Reading a nanobody interface with Trm112p-like protein

The target was the Trm112p-like protein from Tubulinosematidae, with this sequence: MKPFLLQILRCNNCKKHSSLKLFPKKINKTEYEIDKLKLMPSKELIEELNETFQKFEGYVVPHSEIDSINEESLSLIKLLFCNEVEEGELKCRECDEVYFINEGIPSFIKNK

The starting nanobody, numbered sequentially along its chain like the target, was: EVQLVESGGGLVQAGGSLRLSCVASGITVGSAILAWYRQPPGNERDWVATIYERRTIYADSVKGRFTVSRDNAKNTLYLQMNSLEPEDTATYYCWDFYNNIWGQGTLVTVSS

Here is the predicted structure of the unmutated complex.
Amino acid sequence: MKPFLLQILRCNNCKKHSSLKLFPKKINKTEYEIDKLKLMPSKELIEELNETFQKFEGYVVPHSEIDSINEESLSLIKLLFCNEVEEGELKCRECDEVYFINEGIPSFIKNK
Amino acid sequence: EVQLVESGGGLVQAGGSLRLSCVASGITVGSAILAWYRQPPGNERDWVATIYERRTIYADSVKGRFTVSRDNAKNTLYLQMNSLEPEDTATYYCWDFYNNIWGQGTLVTVSS
Repeated sequence: MKPFLLQILRCNNCKKHSSLKLFPKKINKTEYEIDKLKLMPSKELIEELNETFQKFEGYVVPHSEIDSINEESLSLIKLLFCNEVEEGELKCRECDEVYFINEGIPSFIKNK
Repeated sequence: EVQLVESGGGLVQAGGSLRLSCVASGITVGSAILAWYRQPPGNERDWVATIYERRTIYADSVKGRFTVSRDNAKNTLYLQMNSLEPEDTATYYCWDFYNNIWGQGTLVTVSS
């Protein structure tokens, strides 16, 4: 799963948009061919993902760049597209439902 | 200029099948990040599926019944809908993540 998907996906239980928090267990750094964005994440999401991926030596947006981030910022593009989450969880911050990521694919079926 | 045009909607009986098309111009479908959404009458748009790279991710309500595919020669995204249920009644939209562009939608009505 690539982090940009957090801008698309929503909780299957409560249906709230932008409610899923990512908890990686295993990541890989990948390459991606994109030079700009039109759908910008919030600053809060950028800071959350920085905190998450710093723990895995992943790509992050340097603190000095956060206030000048724009749609062409390479550090942002790498944060969203080059941190492949192979194993982990998504947790809804509204209803606490948990979804698992296996082999890079999130499943929205409730776990037993 | 990016444009997405959905087609293939119509009236179908429960248990039936329908294939939707999304013809793209101004982007290359084979390398794009694309999604299907649906808007049931009187409700918010609901995420159906996302295709990016060689991966497709489905909402739980459609997994196993709906299949997304691409035809790069026709620059077209498809949604094959099988085992249709009355709750699948909605206007279906394709969406391009990179440009944040929506199609005009195509209406699907599933009768009991």

All structures and binding effects described here were inferred by computation, and none was observed experimentally.

Following R55→E and F97→W, the first mutant was predicted to bind the target far less tightly than the starting design. In the binder's CDR2, R55 had formed a salt bridge with the target's E84 and a hydrogen bond to the backbone of G104. In CDR3, F97 had nestled against the target's F4, I8, L39 and F81. No reliable pose emerged, so the new contacts were unknown. Glutamate might have repelled E84, or tryptophan might have crowded that hydrophobic patch. The starting design remained the running best.

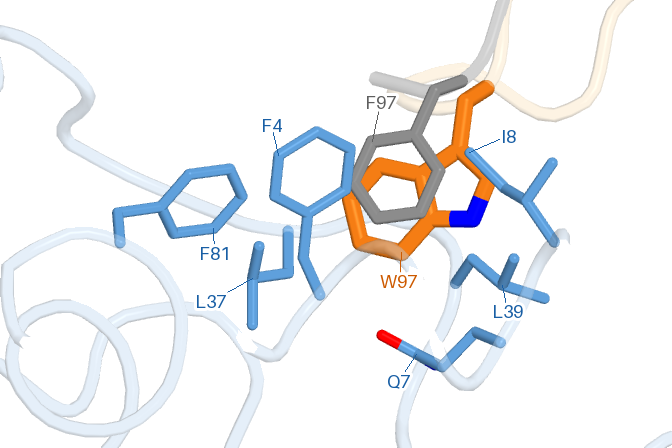
F97→W is laid onto the earlier design's pose, with the old side chain in gray, the new one in orange and target residues including F4, I8, L39 and F81 in blue. These views use one predicted model apiece and draw its polar contacts as dashes; the text follows the consensus of the predictions, so the two can differ.

The predicted bottom line on W95→L and N99→W, both in CDR3, was much poorer binding. The binder's W95 had rested on the target's I8 and L39, while N99 only grazed K38. This mutant could not be placed with confidence either. Leucine is hydrophobic but offers less surface than tryptophan, a plausible cost, although the added bulk at position 99 could also have been responsible.

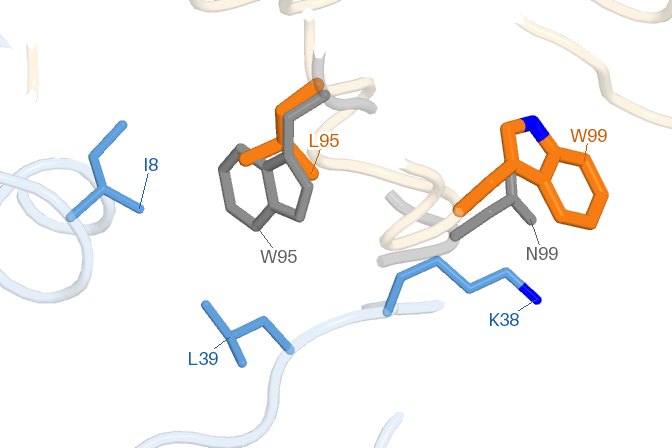
W95→L and N99→W are shown with the target's I8, K38 and L39.

The mutant with E53→W and F97→K seemed, by prediction, to bind far less strongly than the running best. The binder's E53, in CDR2, had paired with the target's K2 and leaned on Y32. Tryptophan cannot form that salt bridge, and lysine would bring a charge into the oily surroundings of F97. Either could explain why the complex had no convincing arrangement.

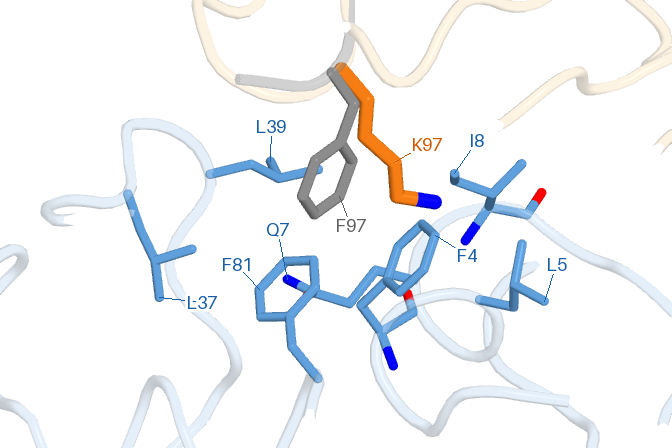
F97→K is laid onto the earlier design's pose beside the target's F4, I8, L39 and F81.

With A32→S, T50→I and E53→D, the binder was expected to hold the target more tightly. Its position 32, in CDR1, made no steady contact before or after. In CDR2, T50 had only brushed the target's helical residues L5 and I8, whereas isoleucine packed against both. Exchanging a hydroxyl for more hydrocarbon plausibly suited those neighbors, though this mutant alone could not assign the credit. The binder's D53 kept the salt bridge to the target's K2 but lay near the like-charged E84, and its framework residue E44 gained a salt bridge with the target's R10. All three replacements were carried forward in the new running best.

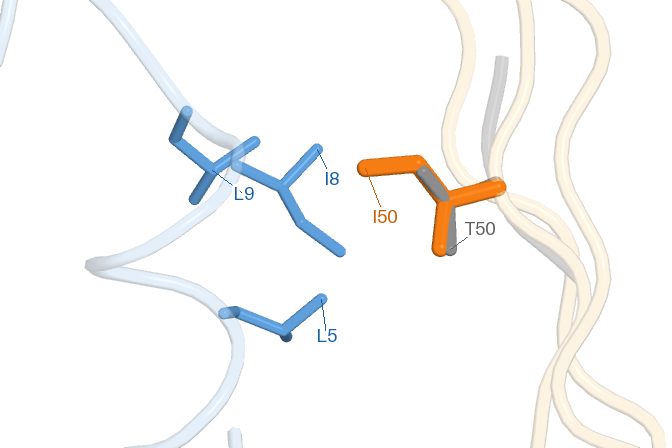
T50→I is shown with the target's L5, I8 and L9.

For I33→F, D53→A and Y98→N, the computed verdict was poorer binding. At position 33 in CDR1, phenylalanine kept isoleucine's contacts with the target's F4 and F81 and added K2 and Y32. However, alanine gave up the salt bridge to K2. In CDR3, N98 still touched the target's I34 but lost tyrosine's packing on K36 and its backbone hydrogen bond to K38. The binder's Y52 and I57 also slipped off the target's F4 and L5, respectively. Extra contact at one position evidently did not guarantee a better interface.

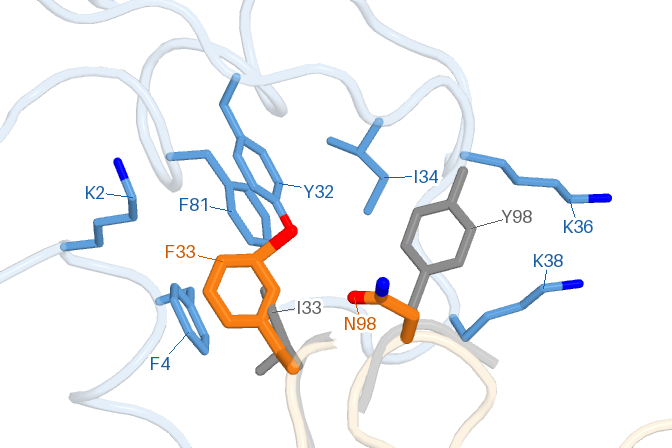
Y98→N and I33→F are shown with the target's F4, Y32, I34, K38 and F81.

The F97→N and N99→Q mutant appeared in the prediction to bind much more weakly than the running best. Phenylalanine had filled a patch made of the target's F4, I8, L37, L39 and F81, which the small, polar asparagine merely skimmed. The binder's Q99 now packed against the target's K38, and its D60 gained hydrogen bonds to the backbone of F108 and I109. These additions apparently could not make up for the lost hydrophobic packing.

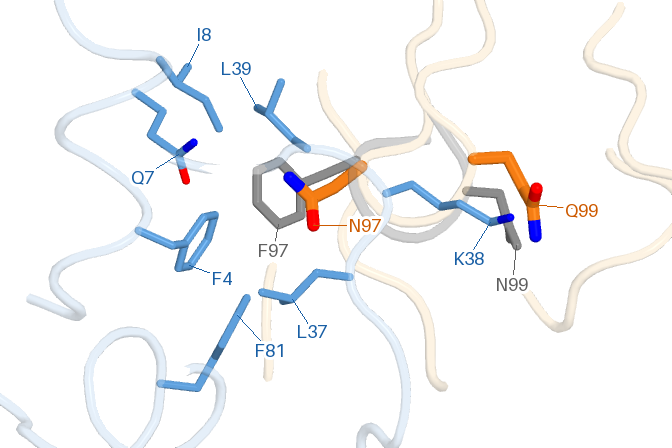
F97→N and N99→Q are shown with the target's F4, I8, K38, L39 and F81.

After I33→R, I50→M and Y98→I, the binder was predicted to attach far less tightly, and its position on the target was uncertain. Arginine would put a charge where the binder's I33 had met the aromatic F4 and F81 of the target. Flexible methionine might fit the target's L5 and I8 less snugly, and isoleucine lacks tyrosine's reach. These possible costs could not be separated.

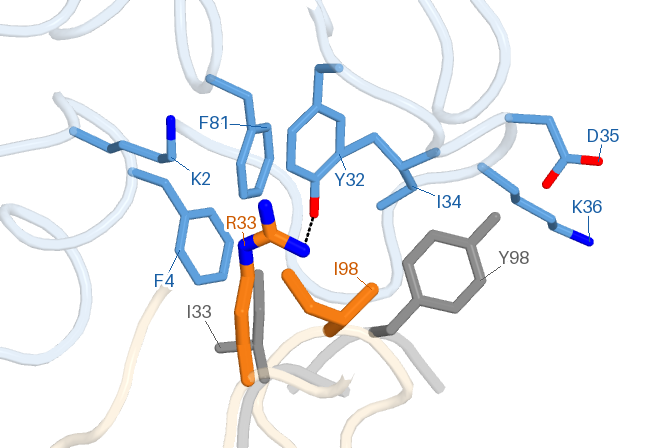
Y98→I and I33→R are shown with the target's F4, I34, K36 and F81.

The modelled result of I50→N and N99→Y was much poorer binding, again without a trustworthy pose. Asparagine would set a polar amide against the target's L5 and I8, which have no side-chain groups to hydrogen-bond with it. Tyrosine, meanwhile, added a large ring where the binder had scarcely reached the target's K38. Either might have disrupted the fit.

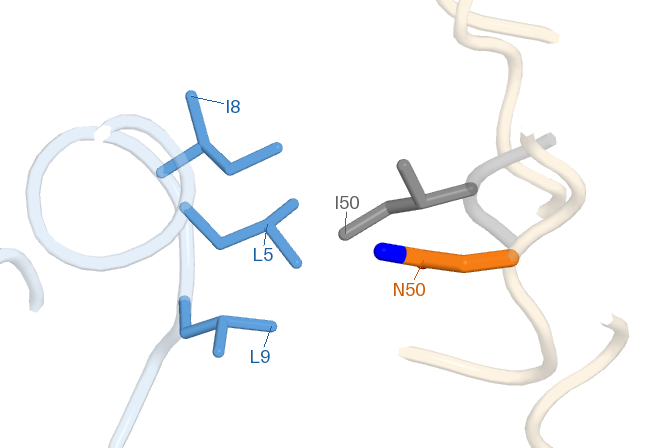
I50→N is shown with the target's L5, I8 and L9.

The mutant carrying I33→L, Y98→I and N100→Y looked, computationally, far weaker than the running best. The binder's L33 kept the target's F4 and F81 and added Y32, while Y100 in CDR3 packed on K38, which asparagine had hardly met. Its I98 touched the target's Y32 and I34 but lost K36 and the backbone bond to K38. Elsewhere, the binder's I50 came off the target's I8, and its Y52 came off F4. This pattern suggested that the binder sat less well on the helix.

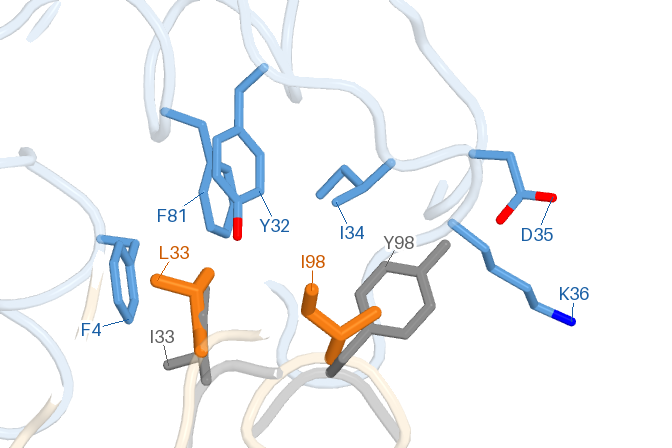
Y98→I and I33→L are shown with the target's F4, Y32, I34, K36 and F81.

Following I50→F, Y52→E and F97→M, the binder was expected to grip the target far less tightly. Its Y52, in CDR2, had lain across the target's K2, F4 and L5, so all three replacements altered contacts with the same helix. No dependable pose was obtained. Glutamate and methionine each removed an aromatic ring, and phenylalanine may have been too large for position 50.

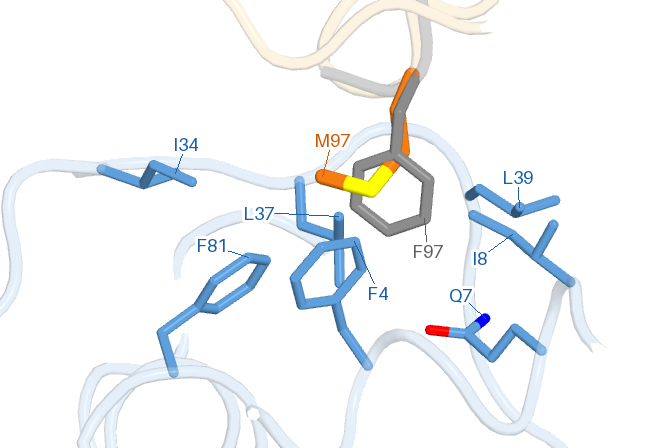
F97→M is laid onto the earlier design's pose beside the target's F4, I8, L37, L39 and F81.

The predicted bottom line on R55→F and Y98→F was essentially unchanged binding. The binder's F55 traded arginine's bonds with the target's E84 and G104 for packing on I105. Its F98 touched the target's Y32, I34 and F81 and preserved the backbone bond to K38. The arginine salt bridge and the tyrosine hydroxyl therefore seemed dispensable, at least in this combination. Neither replacement was kept.

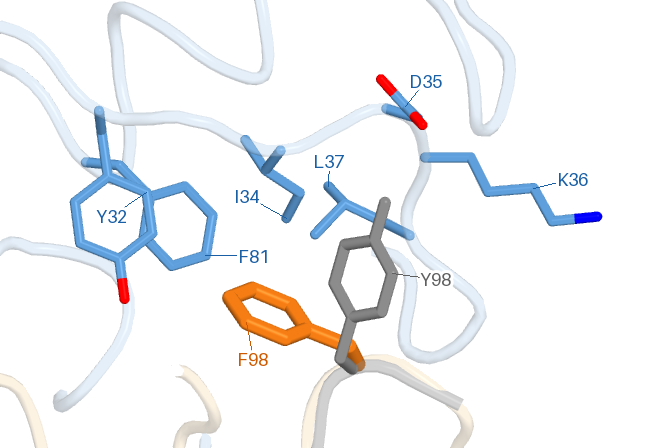
Y98→F is shown with the target's Y32, I34, K36 and F81.

In the modelling, the I50→S and R55→T mutant seemed to bind far less strongly than the running best, and it found no clear placement. Serine is small and polar, so it would cover little of the target's L5 and I8. Threonine could not reproduce the salt bridge to the target's E84, but the previous mutant had managed without it, making position 50 the likelier suspect.

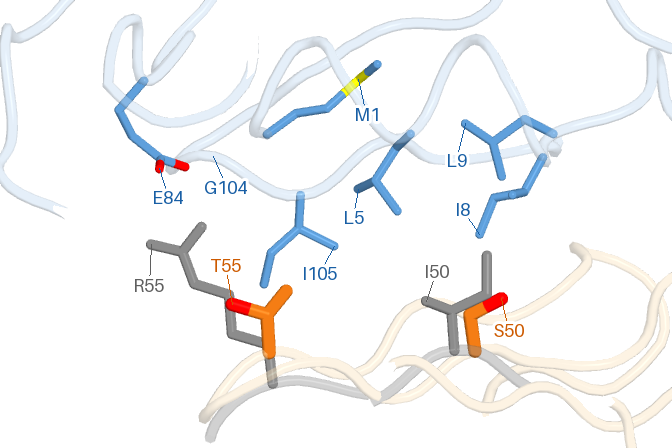
R55→T and I50→S are shown with the target's L5, I8, E84, G104 and I105.

With I50→T, R55→G and N99→E, the binder was predicted to bind less tightly. Its T50 again made only glancing contact with the target's L5 and I8, and G55 made no lasting contact. Two new salt bridges appeared, from the binder's E99 to the target's K38 and from its R54 to E84. However, the framework lost its E44 salt bridge to the target's R10 and its W47 packing on F108. The new charge pairs apparently did not cover the losses.

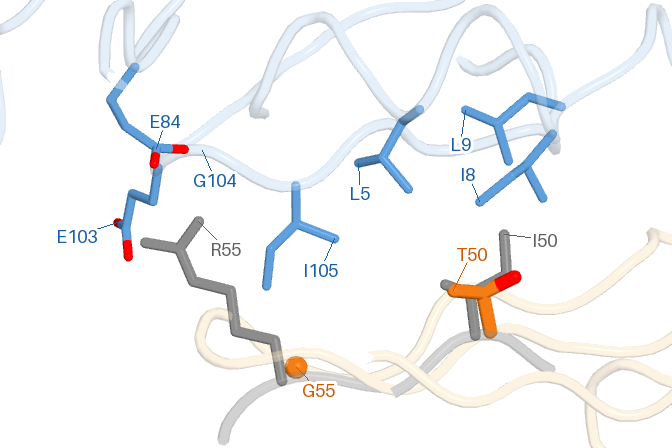
R55→G and I50→T are shown with the target's L5, I8, E84 and G104.

For Y52→V, F97→L and N100→W, the computed outcome was much poorer binding, with no credible pose to inspect. Valine and leucine kept the binder hydrophobic opposite the target's F4, but both are smaller than the rings they displaced. Shape may thus have mattered as well as hydrophobicity, although the large tryptophan near the target's K38 and L39 was another possible cause.

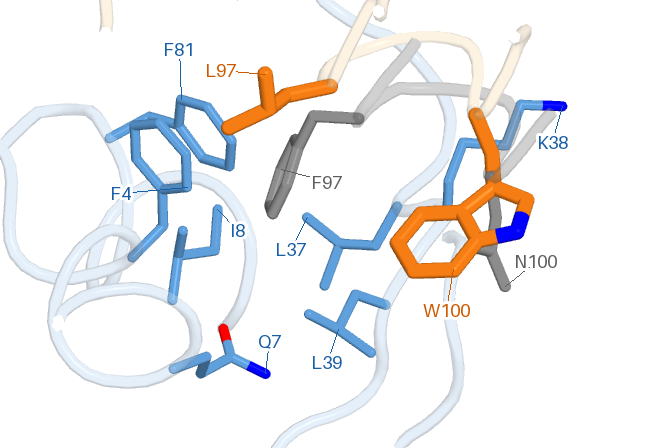
F97→L and N100→W are shown with the target's F4, I8, K38, L39 and F81.

The I50→T, R55→N and Y98→Q mutant was predicted to bind about as strongly as the running best, which stayed in place. The binder's T50 loosened the packing on the target's L5 and I8, N55 had no steady partner, and E44 lost its salt bridge to the target's R10. Its Q98 retained both the target's I34 and the backbone bond to K38. Breaking even despite these losses suggested some compensation, which the contacts did not reveal.

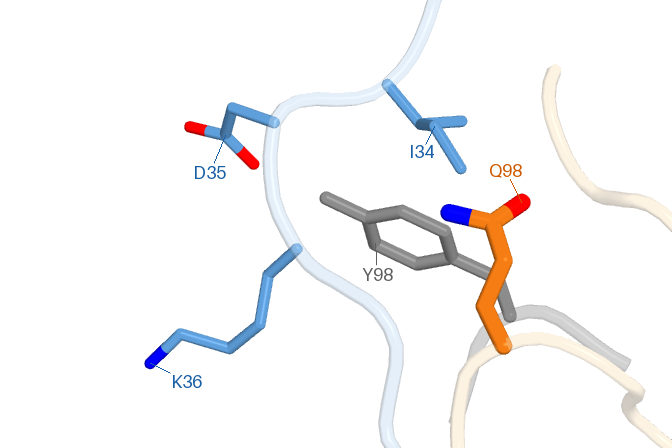
Y98→Q is shown with the target's I34, D35 and K36.

Following R55→Q, I57→Q and Y98→Q, the binder was expected to bind less tightly. Its Q98 behaved as before, and Q55 just brushed the target's G104 and I105. In CDR2, I57 had touched both L5 and P106 of the target, whereas glutamine kept only P106. The binder's W47 and D60 also came away from the target's F108. A polar residue beside L5 was a plausible liability, though it was not tested alone.

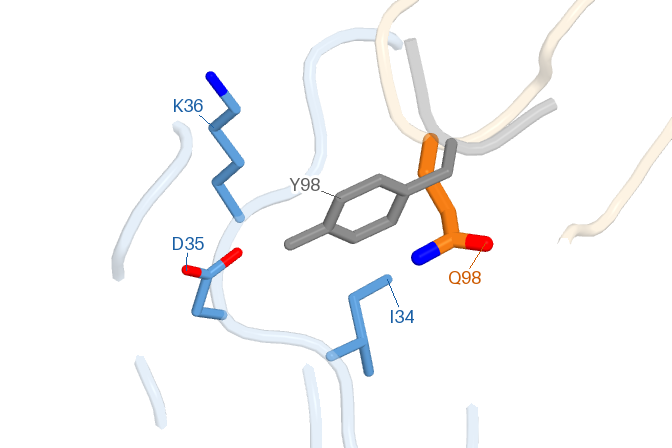
Y98→Q is shown beside the target's I34, D35 and K36.

The modelled bottom line on I33→V, F97→S and Y98→D was much poorer binding, and the pose was unresolved. Valine and serine both shrank side chains that had covered the target's F4 and F81, while aspartate placed a charge near its hydrophobic I34. Lost packing was a reasonable explanation, but no single replacement could be blamed.

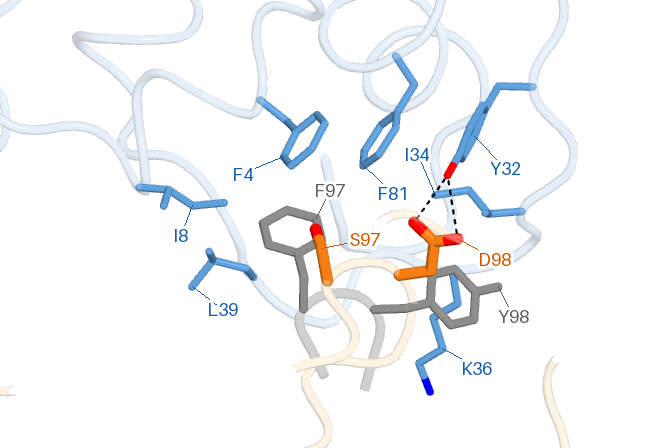
F97→S and Y98→D are shown with the target's F4, I8, I34, L39 and F81.

The R55→N and Y98→Q mutant seemed, by prediction, to bind more strongly than the running best. The binder's N55 exchanged the bonds to the target's E84 and G104 for packing on I105, and Q98 kept I34 and the backbone bond to K38. The binder's I33 and D53 also settled against the target's Y32. These contacts did not fully explain the gain or divide it between the replacements. However, the same pair had only broken even alongside I50→T, which isolated a predicted advantage for isoleucine at position 50. Both replacements were kept.

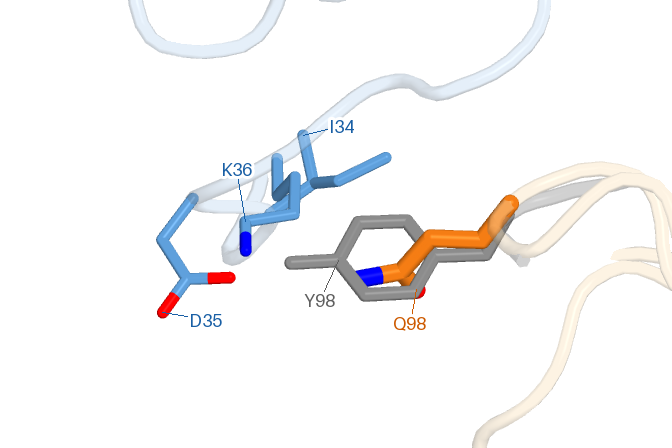
Y98→Q is drawn with the target's I34, D35 and K36.

That mutant was the best design overall. It carried A32→S, T50→I, E53→D, R55→N and Y98→Q, had a confidently modelled interface, and was predicted to bind far better than the starting nanobody. Its sequence was: EVQLVESGGGLVQAGGSLRLSCVASGITVGSSILAWYRQPPGNERDWVAIIYDRNTIYADSVKGRFTVSRDNAKNTLYLQMNSLEPEDTATYYCWDFQNNIWGQGTLVTVSS

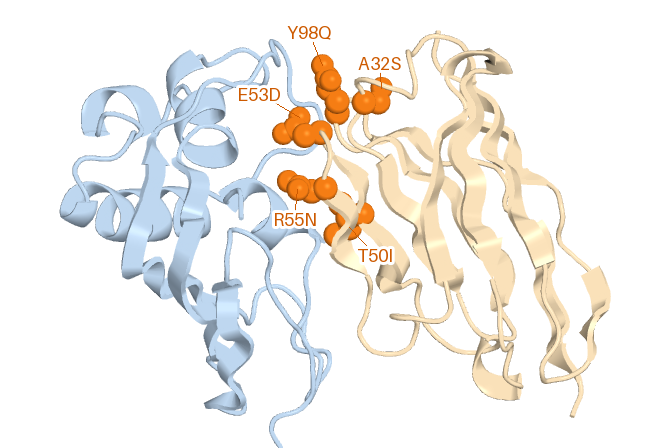
The whole final complex is shown with the target in pale blue, the binder in pale orange and the side chains that differ from the start as orange spheres.

The predictions favored a binder that closely covered the target's F4, L5 and I8, together with nearby L9, L39 and F81. That meant aromatic side chains at the binder's W47, Y52, W95 and F97, and isoleucines at 33, 50 and 57. The evidence was most direct for I50. W47 was never varied, and the others changed only in combination, although every mutant that replaced F97 fared far worse.

Around that core, the predictions favored the binder's acidic E44 and D46 facing the target's R10, with D53 against the target's Y32. Binder position 55 did not need a charge and did well as asparagine, while position 98 accepted tyrosine, phenylalanine or glutamine, each with the backbone bond to the target's K38 intact. They argued against shrinking, charging or overfilling the hydrophobic core, and against enlarging the binder's N99 or N100, since no mutant that did so came out ahead.